# Side-chain replacements in a minibinder against glutamyl-tRNA amidotransferase

The starting design was a 73-residue minibinder that laid two helices across a largely helical surface of its target, a bacterial glutamyl-tRNA amidotransferase.

Target sequence: MNLKEQLQKDLVTAMKAHDEVKTNVVRLLRGSIKKQEIDTRHELSPDEMIGVLTNAAKQRRDSIEAYAKGNRADLVAQETAELEIIQSYLPKEMTREEIEKVVIETITETGAQGLKDLGKVMSVAMSKVKGRADGKEVQSLVRSKLS

Starting design: QSEEEAEFEDYKANMIRYSKYIIEAKKSGGPGAEEIVAAARRRFEEYYEQFREFAKDFGMTDRFDEFIKKLNQ

In silico complex, binder last:
């Protein structure tokens, strides 16, 4: 079952269960995919749909950070619940050790020797992790290895 | 139908919620207020865009427009 079909099935299930948070999150994700298909004028590939969901997750992480700075634990909890639902549709996140292995492999493959090569390494590393790792964490490891 | 009416009301509730968060953060003016406003505005705009498209799809544009006018006042 592809992601679009899974989201539609889960919307019906969440509505029947009166799960308001999941209903709202799934509805927003379906709407975001539809908007992107309208804007690009084609059906999204599986990778493109994962990109839409990855961006939705990033927006929730950014909101959590902002609400935490403002001492709004209630809003942090709300956004965290949404983030967990979005993450359930994304590939399992890589462990720090898995990310480090990818970073080391990428540095070797690209022949990178210093921080001026950061962009080159990041481009390849991010394609390998394919939304299974936070870009900030990957960059931190790449900078550490290239320093 | 009843599913479409429920969806309409859910969009309204969420836009009201994030509008309230924006207003509260602006009034408090404490540490992190600008970040809260920015984060809540992004969510408000996300709901606005999807609500507008939903209203067009189901012939509810007049009700959407009335709600938006009321929300801005």
């Amino acid at each position: 079952m592809n992601l679009k079909e899974q989201l539609q099935k889960d919307l019906v299930t969440a509505m029947k269960a009166h799960d308001e948070v999941k209903t709202n999150v799934v509805r927003l994700l379906r709407g975001s995919i539809k908007k992107q298909e309208i804007d690009t004028r084609h059906e999204l590939s599986p990778d493109e749909m994962i990109g839409v969901l990855t961006n939705a997750a990033k927006q929730r992480r950014d909101s959590i950070e902002a609400y935490a700075k403002g001492n709004r634990a209630d809003l942090v909890a709300q956004e965290t619940a949404e983030l967990e639902i979005i993450q359930s549709y994304l590939p399992k996140e890589m462990t720090r050790e898995e990310i480090e292995k990818v970073v080391i492999e990428t540095i070797t493959e690209t022949g990178a020797q210093g921080l001026k090569d950061l962009g080159k390494v990041m481009s390849v590393a991010m394609s390998k992790v394919k939304g299974r790792a936070d870009g900030k964490e990957v960059q931190s490891l790449v900078r550490s290895k290239l320093s | 139908q009843s599913e479409e009416e429920a969806e309409f009301e859910d969009y309204k509730a969420n836009m009201i919620r994030y509008s309230k968060y924006i207003i509260e953060a602006k009034k408090s003016g404490g540490p992190g207020a600008e970040e809260i406003v920015a984060a809540a505005r992004r969510r408000f705009e996300e709901y606005y865009e999807q609500f507008r498209e939903f209203a067009k799809d189901f012939g509810m544009t007049d009700r959407f427009d009335e709600f938006i006018k009321k929300l801005n006042q």

The binder's first helix reached from target Met15 and Arg27 to Leu75 and Gln78. Its second ran from target Ala66 and Tyr67, past Arg60 and Leu28, to Lys34. All structures and effects on binding described here were computed, not measured.

Each step tested replacements on the reference, the best design so far, which was initially the starting design. Replaced residues always belong to the binder.

## Step 1: aspartate 10 to glutamine, alanine 39 to phenylalanine

Asp10, in the first helix, formed a salt bridge with target Arg27, while Ala39, in the second, rested against target Ser63 and Tyr67. The variant ranked level with the reference and was set aside.

Gln10 held Arg27 through a hydrogen bond, and Phe39 extended its reach to target Asp62 and Ala66. The broader contact may have offset the weaker charge pairing, or neither may have mattered much.

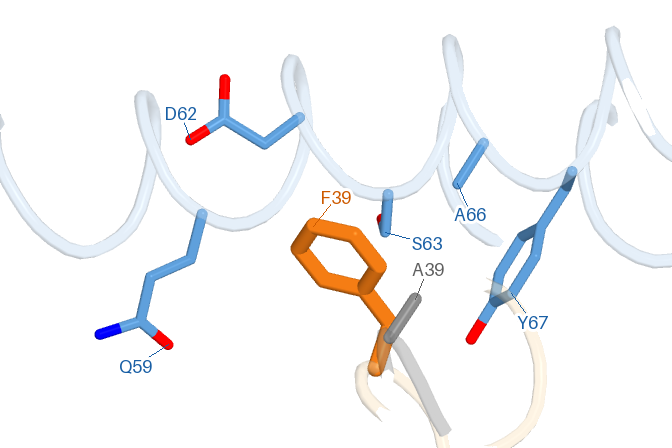
Alanine 39 to phenylalanine near target Ser63, Ala66 and Tyr67, with the old side chain gray, the new one orange and target residues blue. Throughout, dashed lines are the polar contacts of just the one model drawn; the discussion ignores those that don't recur across predictions.

## Step 2: glutamate 3 to glutamine, glutamate 7 to phenylalanine

Early in the first helix, Glu3 touched target Met15, and Glu7 lay along target Arg27 in a salt bridge. Replacing both left the ranking essentially unchanged.

Gln3 still met Met15, and Phe7 contacted both Met15 and Arg27. Nonpolar contact perhaps compensated for the lost charge pair.

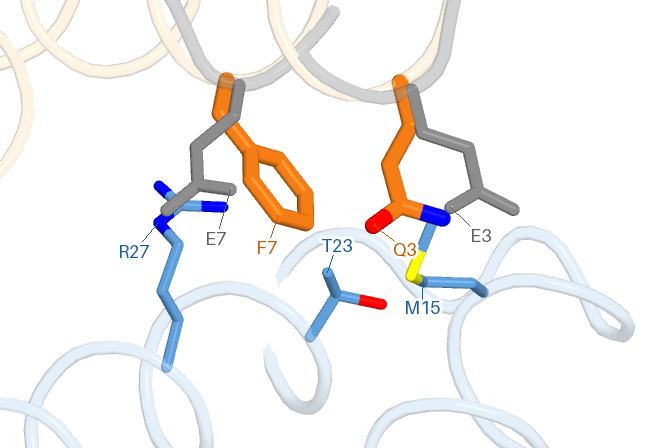
Glutamate 7 to phenylalanine and glutamate 3 to glutamine, beside target Met15 and Arg27.

## Step 3: glutamate 7 to glutamine, alanine 40 to tyrosine

Glu7 was paired with target Arg27, and Ala40, in the second helix, only grazed target Tyr67. This design ranked lower and was dropped.

Gln7 hydrogen-bonded to Arg27, while Tyr40 lay against target Tyr67 and Leu75 and hydrogen-bonded to Arg72. Binder Asp10 also lost its salt bridge, leaving Arg27 without either acidic partner. That loss or the bulk at position 40 could have been responsible.

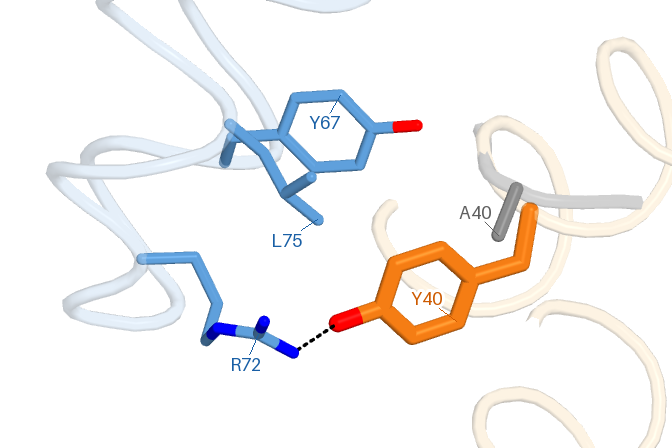
Alanine 40 to tyrosine among target Tyr67, Arg72 and Leu75.

## Step 4: alanine 39 to glutamate, tyrosine 47 to phenylalanine

Ala39 sat against target Ser63 and Tyr67, and Tyr47, two turns along the helix, against target Leu28. The pair of replacements ranked far lower and was discarded.

Glu39 hydrogen-bonded to Ser63 and touched target Ala66 and Tyr67, and Phe47 kept the Leu28 contact. Partly burying a carboxylate near target Asp62 may have been costly, but the removal of the tyrosine hydroxyl cannot be ruled out.

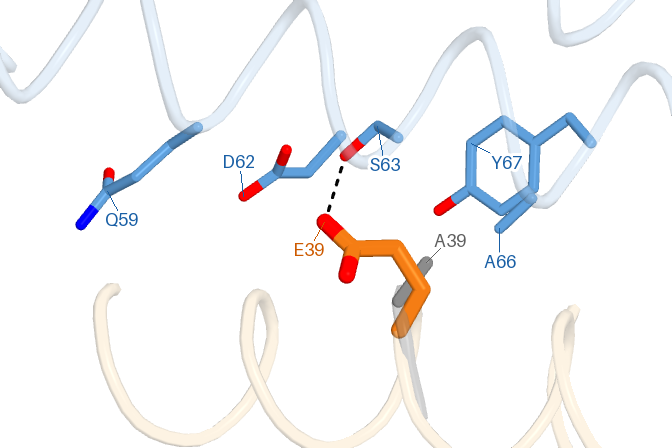
Alanine 39 to glutamate near target Asp62, Ser63, Ala66 and Tyr67.

## Step 5: isoleucine 36 to phenylalanine

Ile36, near the start of the second helix, nestled against target Tyr67 and Gly70. With phenylalanine there, the design ranked lower, so isoleucine stayed.

The ring contacted target Tyr67, Arg72 and Leu75 but no longer Gly70, and neighboring binder Glu35 left target Ala66. A glycine lets a partner approach closely, and the branched isoleucine probably fitted that shallow surface better.

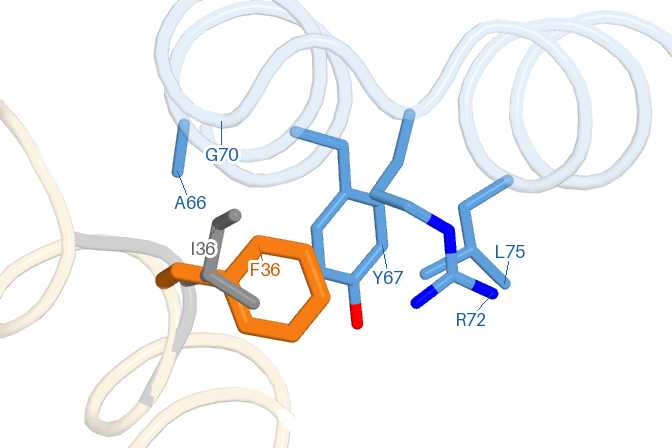
Isoleucine 36 to phenylalanine beside target Tyr67, Gly70, Arg72 and Leu75.

## Step 6: glutamine 50 to threonine, glutamate 53 to leucine

Further along the second helix, Gln50 touched target Leu28 and Gly31 and hydrogen-bonded to the Leu28 backbone. Glu53 had no lasting contact with the target. The variant ranked higher and became the reference.

Thr50 gave up the hydrogen bond but still met both residues. Leu53 settled against target Lys34, Lys35 and Ile38, and binder Glu49 gained contact with Lys35. Lysine's long hydrocarbon stem can form part of a nonpolar patch, which plausibly suited leucine, although neither replacement was tested alone.

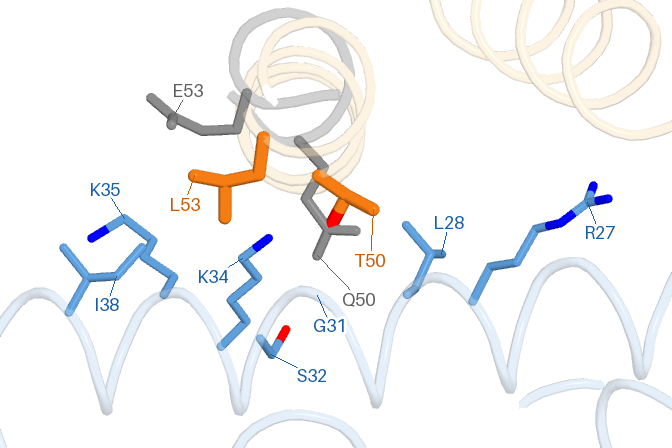
Glutamine 50 to threonine and glutamate 53 to leucine, facing target Leu28, Gly31, Lys34, Lys35 and Ile38.

## Step 7: glutamate 3 to glutamine, tyrosine 21 to phenylalanine

Glu3 contacted target Met15. Tyr21, late in the first helix, leaned on target Leu75 and hydrogen-bonded to Gln78. The result ranked alongside the reference, which was retained.

Gln3 preserved its contact, and Phe21 met target Tyr67 and Leu75. The hydrogen bond to Gln78 therefore appeared dispensable.

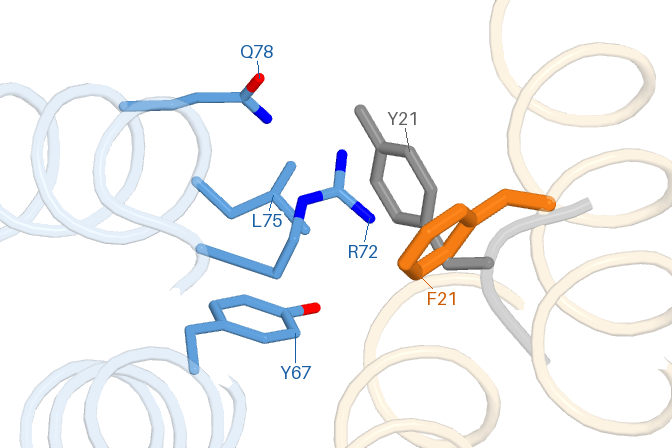
Tyrosine 21 to phenylalanine near target Tyr67, Leu75 and Gln78.

## Step 8: arginine 43 to alanine, leucine 53 to phenylalanine

Arg43, midway along the second helix, formed salt bridges with target Glu79 and Glu82 but also pressed against the like-charged target Arg60. Leu53 covered target Lys34, Lys35 and Ile38. The ranking scarcely moved.

Ala43 only brushed target Gln59, and Phe53 kept Lys35 and Ile38. Removing the repulsion may have balanced losing the salt bridges, though the second replacement complicates that reading.

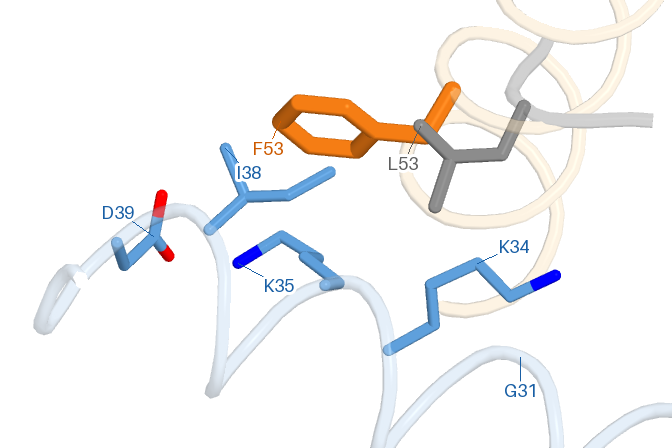
Leucine 53 to phenylalanine beside target Lys34, Lys35 and Ile38.

## Step 9: arginine 43 to lysine

Arg43 again started between attraction to target Glu79 and Glu82 and repulsion from target Arg60. Lysine ranked higher, and this design took over as the reference, carrying Thr50 and Leu53 with it.

Lys43 kept both salt bridges and, though still near Arg60, no longer pressed against it. Its smaller charged tip probably fitted this crowded site more easily. Elsewhere, binder Tyr11 reached target Arg27 and binder Arg42 hydrogen-bonded to target Ser63, while binder Tyr18 and Tyr21 lost hydrogen bonds.

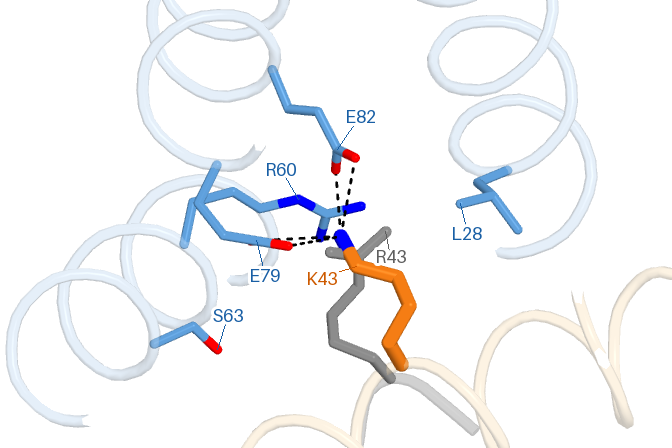
Arginine 43 to lysine among target Arg60, Glu79 and Glu82.

## Step 10: tyrosine 18 to leucine, arginine 42 to methionine

Tyr18, in the first helix, now only skimmed target Tyr67, Gln78, Glu79 and Glu82, while Arg42 hydrogen-bonded to target Ser63. The variant ranked neither higher nor lower.

Leu18 had no persistent target contact, and Met42 rested on target Gln59. Neither original side chain seemed essential.

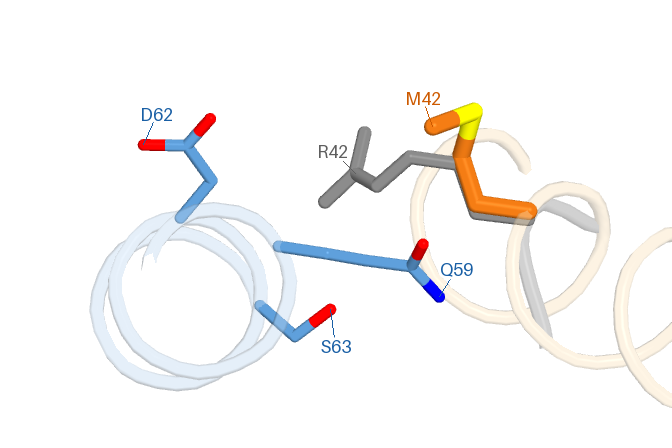
Arginine 42 to methionine near target Gln59, Asp62 and Ser63.

## Step 11: glutamate 46 to tryptophan

Glu46, in the second helix, touched target Leu28 and formed a salt bridge with target Arg60. Tryptophan ranked about the same and was not adopted.

Trp46 contacted target Leu28, Leu29, Ala56 and Arg60, with hydrogen bonds to Ser32 and the Leu28 backbone. However, the salt bridge disappeared and binder Thr50 lost target Gly31, so gains and losses may have canceled.

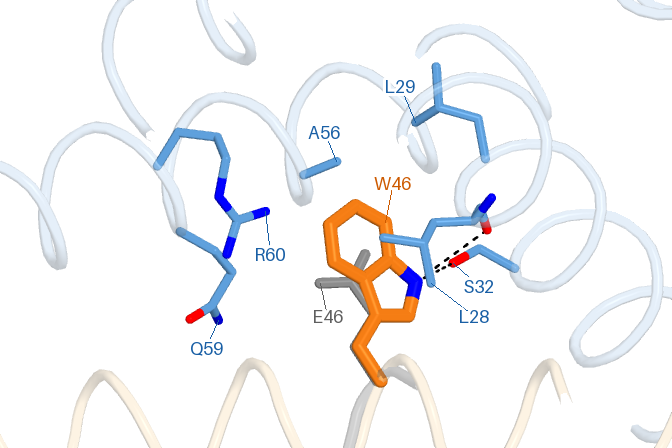
Glutamate 46 to tryptophan among target Leu28, Leu29, Ser32, Ala56 and Arg60.

## Step 12: glutamate 49 to glutamine

Glu49 lay against target Lys35 without forming a salt bridge. Its neutral counterpart made no appreciable difference to the ranking.

Gln49 made the same contact, suggesting that charge contributed little here.

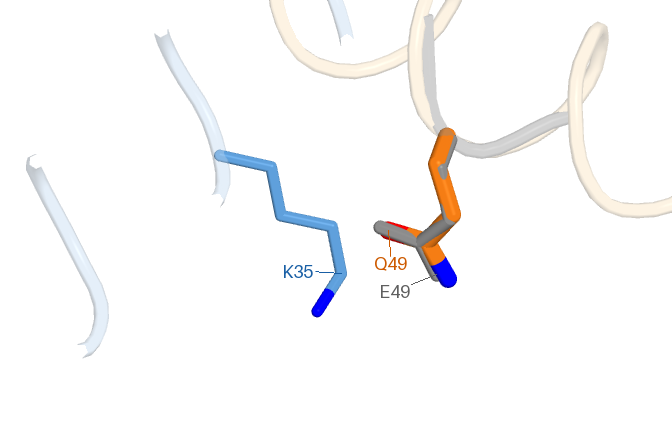
Glutamate 49 to glutamine beside target Lys35.

## Step 13: glycine 32 to glutamine, glutamate 49 to tryptophan

Gly32, in the loop between the first two helices, lightly touched target Lys69 and Gly70, and Glu49 met target Lys35. This design also ranked on a par with the reference.

Gln32 reached Lys69, while Trp49, despite its size, found only Lys35. Binder Glu24 and Glu35 gained salt bridges as other contacts near the loop lapsed, apparently an even exchange.

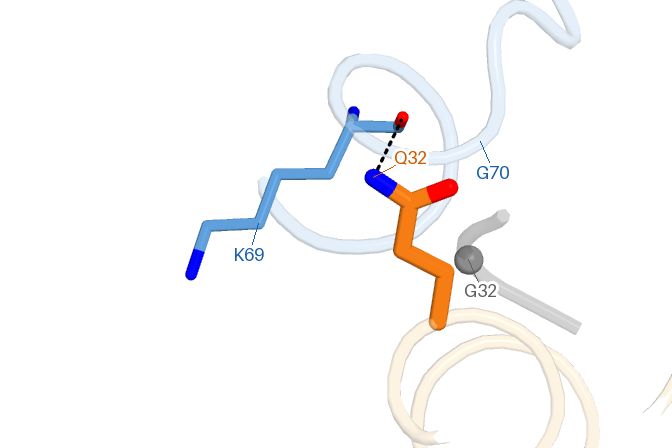
Glycine 32 to glutamine beside target Lys69 and Gly70.

## Step 14: arginine 17 to glutamate, tyrosine 21 to histidine

In the first helix, Arg17 had no regular target partner, and Tyr21 rested on target Leu75. The ranking held steady.

Glu17 likewise found no partner, and His21 maintained the Leu75 contact. As in step 7, a different ring seemed sufficient at position 21.

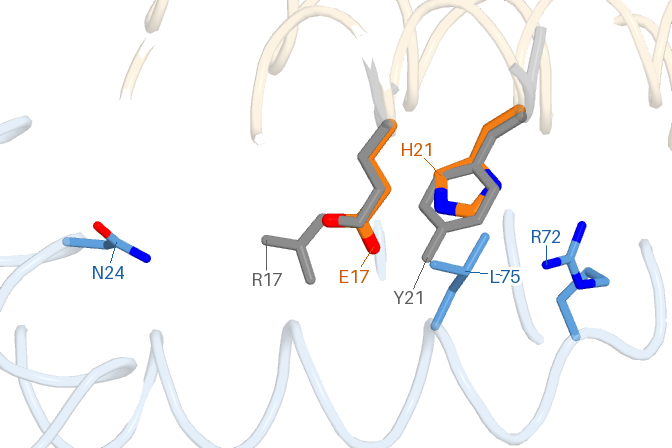
Tyrosine 21 to histidine and arginine 17 to glutamate, with target Asn24, Arg72 and Leu75.

## Step 15: glutamate 3 to proline, alanine 40 to methionine

Glu3 now made only slight contact with target Met15, and the backbone of Ala40 hydrogen-bonded to target Tyr67. The variant was roughly tied with the reference.

Pro3 remained marginal, and Met40 lay against Tyr67, while binder Glu35 and Ile36 lost some contacts. The larger side chain may simply have traded one contact for others.

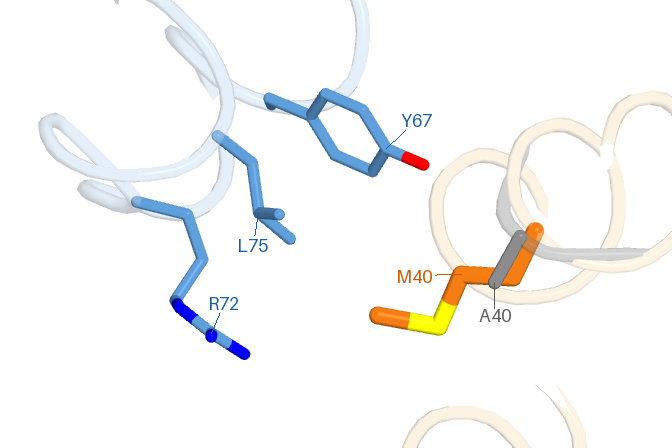
Alanine 40 to methionine near target Tyr67, Arg72 and Leu75.

## Step 16: glutamate 7 to tyrosine

Glu7 still lay along target Arg27 and paired with its charge. The tyrosine variant ranked lower and was not kept.

Tyr7 touched target Met15 and Arg27 but could not form the salt bridge, a plausible cost. Yet phenylalanine made the same contacts without penalty in step 2, alongside Gln3 in an earlier reference, and the contacts do not explain the difference.

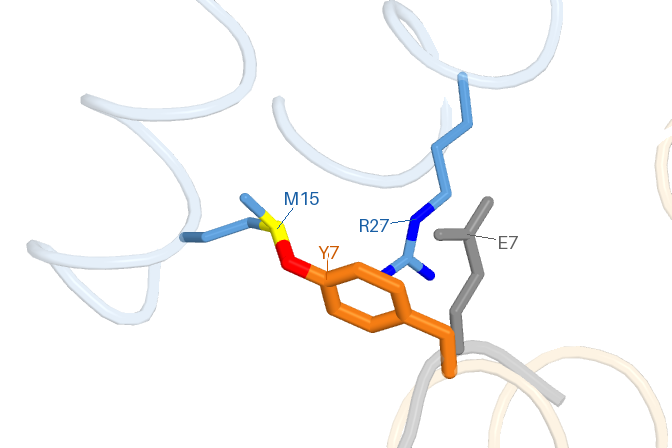
Glutamate 7 to tyrosine beside target Met15 and Arg27.

## Step 17: tyrosine 11 to phenylalanine, lysine 43 to arginine

Tyr11, in the first helix, rested against target Arg27, and Lys43 bridged target Glu79 and Glu82 near Arg60. Together the replacements ranked lower, leaving the reference in place.

Phe11 made only faint contact with Arg27. Arg43 kept both salt bridges, but binder Arg42 lost its hydrogen bond to target Ser63. The result agreed with the preference for lysine in step 9, although Phe11 may have contributed.

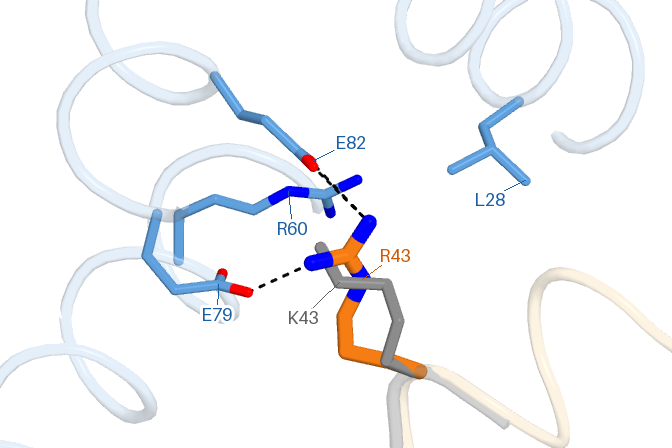
Lysine 43 to arginine among target Arg60, Glu79 and Glu82.

## Step 18: aspartate 57 to glutamate

Asp57, toward the end of the second helix, formed a salt bridge with target Lys34. Lengthening it left the design ranked much as before.

Glu57 made the same bridge, probably because the flexible lysine could accommodate either acid.

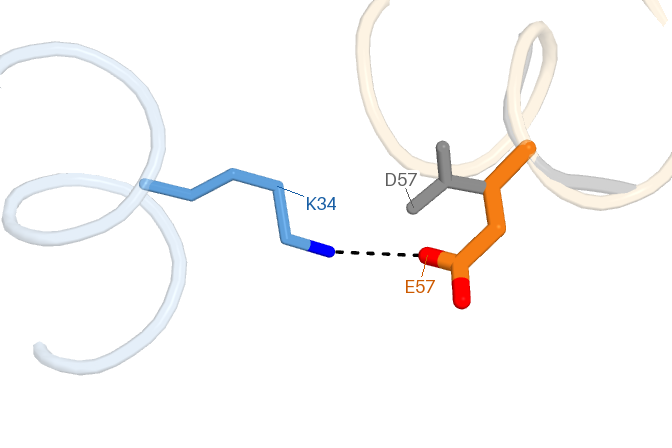
Aspartate 57 to glutamate beside target Lys34.

## The final design

The best design came from step 9 and carried glutamine 50 to threonine, glutamate 53 to leucine and arginine 43 to lysine. It ranked far higher than the starting design, and its interface was predicted with confidence.

Final design: QSEEEAEFEDYKANMIRYSKYIIEAKKSGGPGAEEIVAAARRKFEEYYETFRLFAKDFGMTDRFDEFIKKLNQ

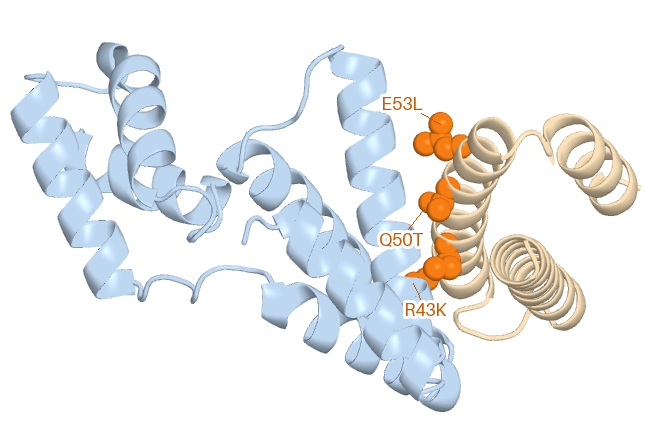
The final complex, with the target pale blue, the binder pale orange and the side chains that differ from the start as orange spheres.

## What this target wants from a binder

The predictions favor an interface carried mainly by the binder's second helix. At one end, Ile36 and Ala39 fit closely around target Tyr67. In the middle, lysine suits position 43 better than arginine, reaching target Glu79 and Glu82 beside Arg60, while Glu46 and Tyr47 cover target Leu28. Beyond them, the favored combination is a compact Thr50 against target Gly31 and a nonpolar Leu53 on target Lys34, Lys35 and Ile38. Either acid at position 57 pairs with Lys34.

On the first helix, the predictions support keeping Glu7, Asp10 and Tyr11 around target Arg27, and a ring at position 21 against target Leu75. Positions 3, 17 and 18, like 42 and 49 on the second helix, appear tolerant.

They argue against phenylalanine at 36 and tyrosine at 7, against combining Gln7 with Tyr40, and especially against combining Glu39 with Phe47. Larger aromatic side chains often added contacts, but no design that introduced one improved predicted binding.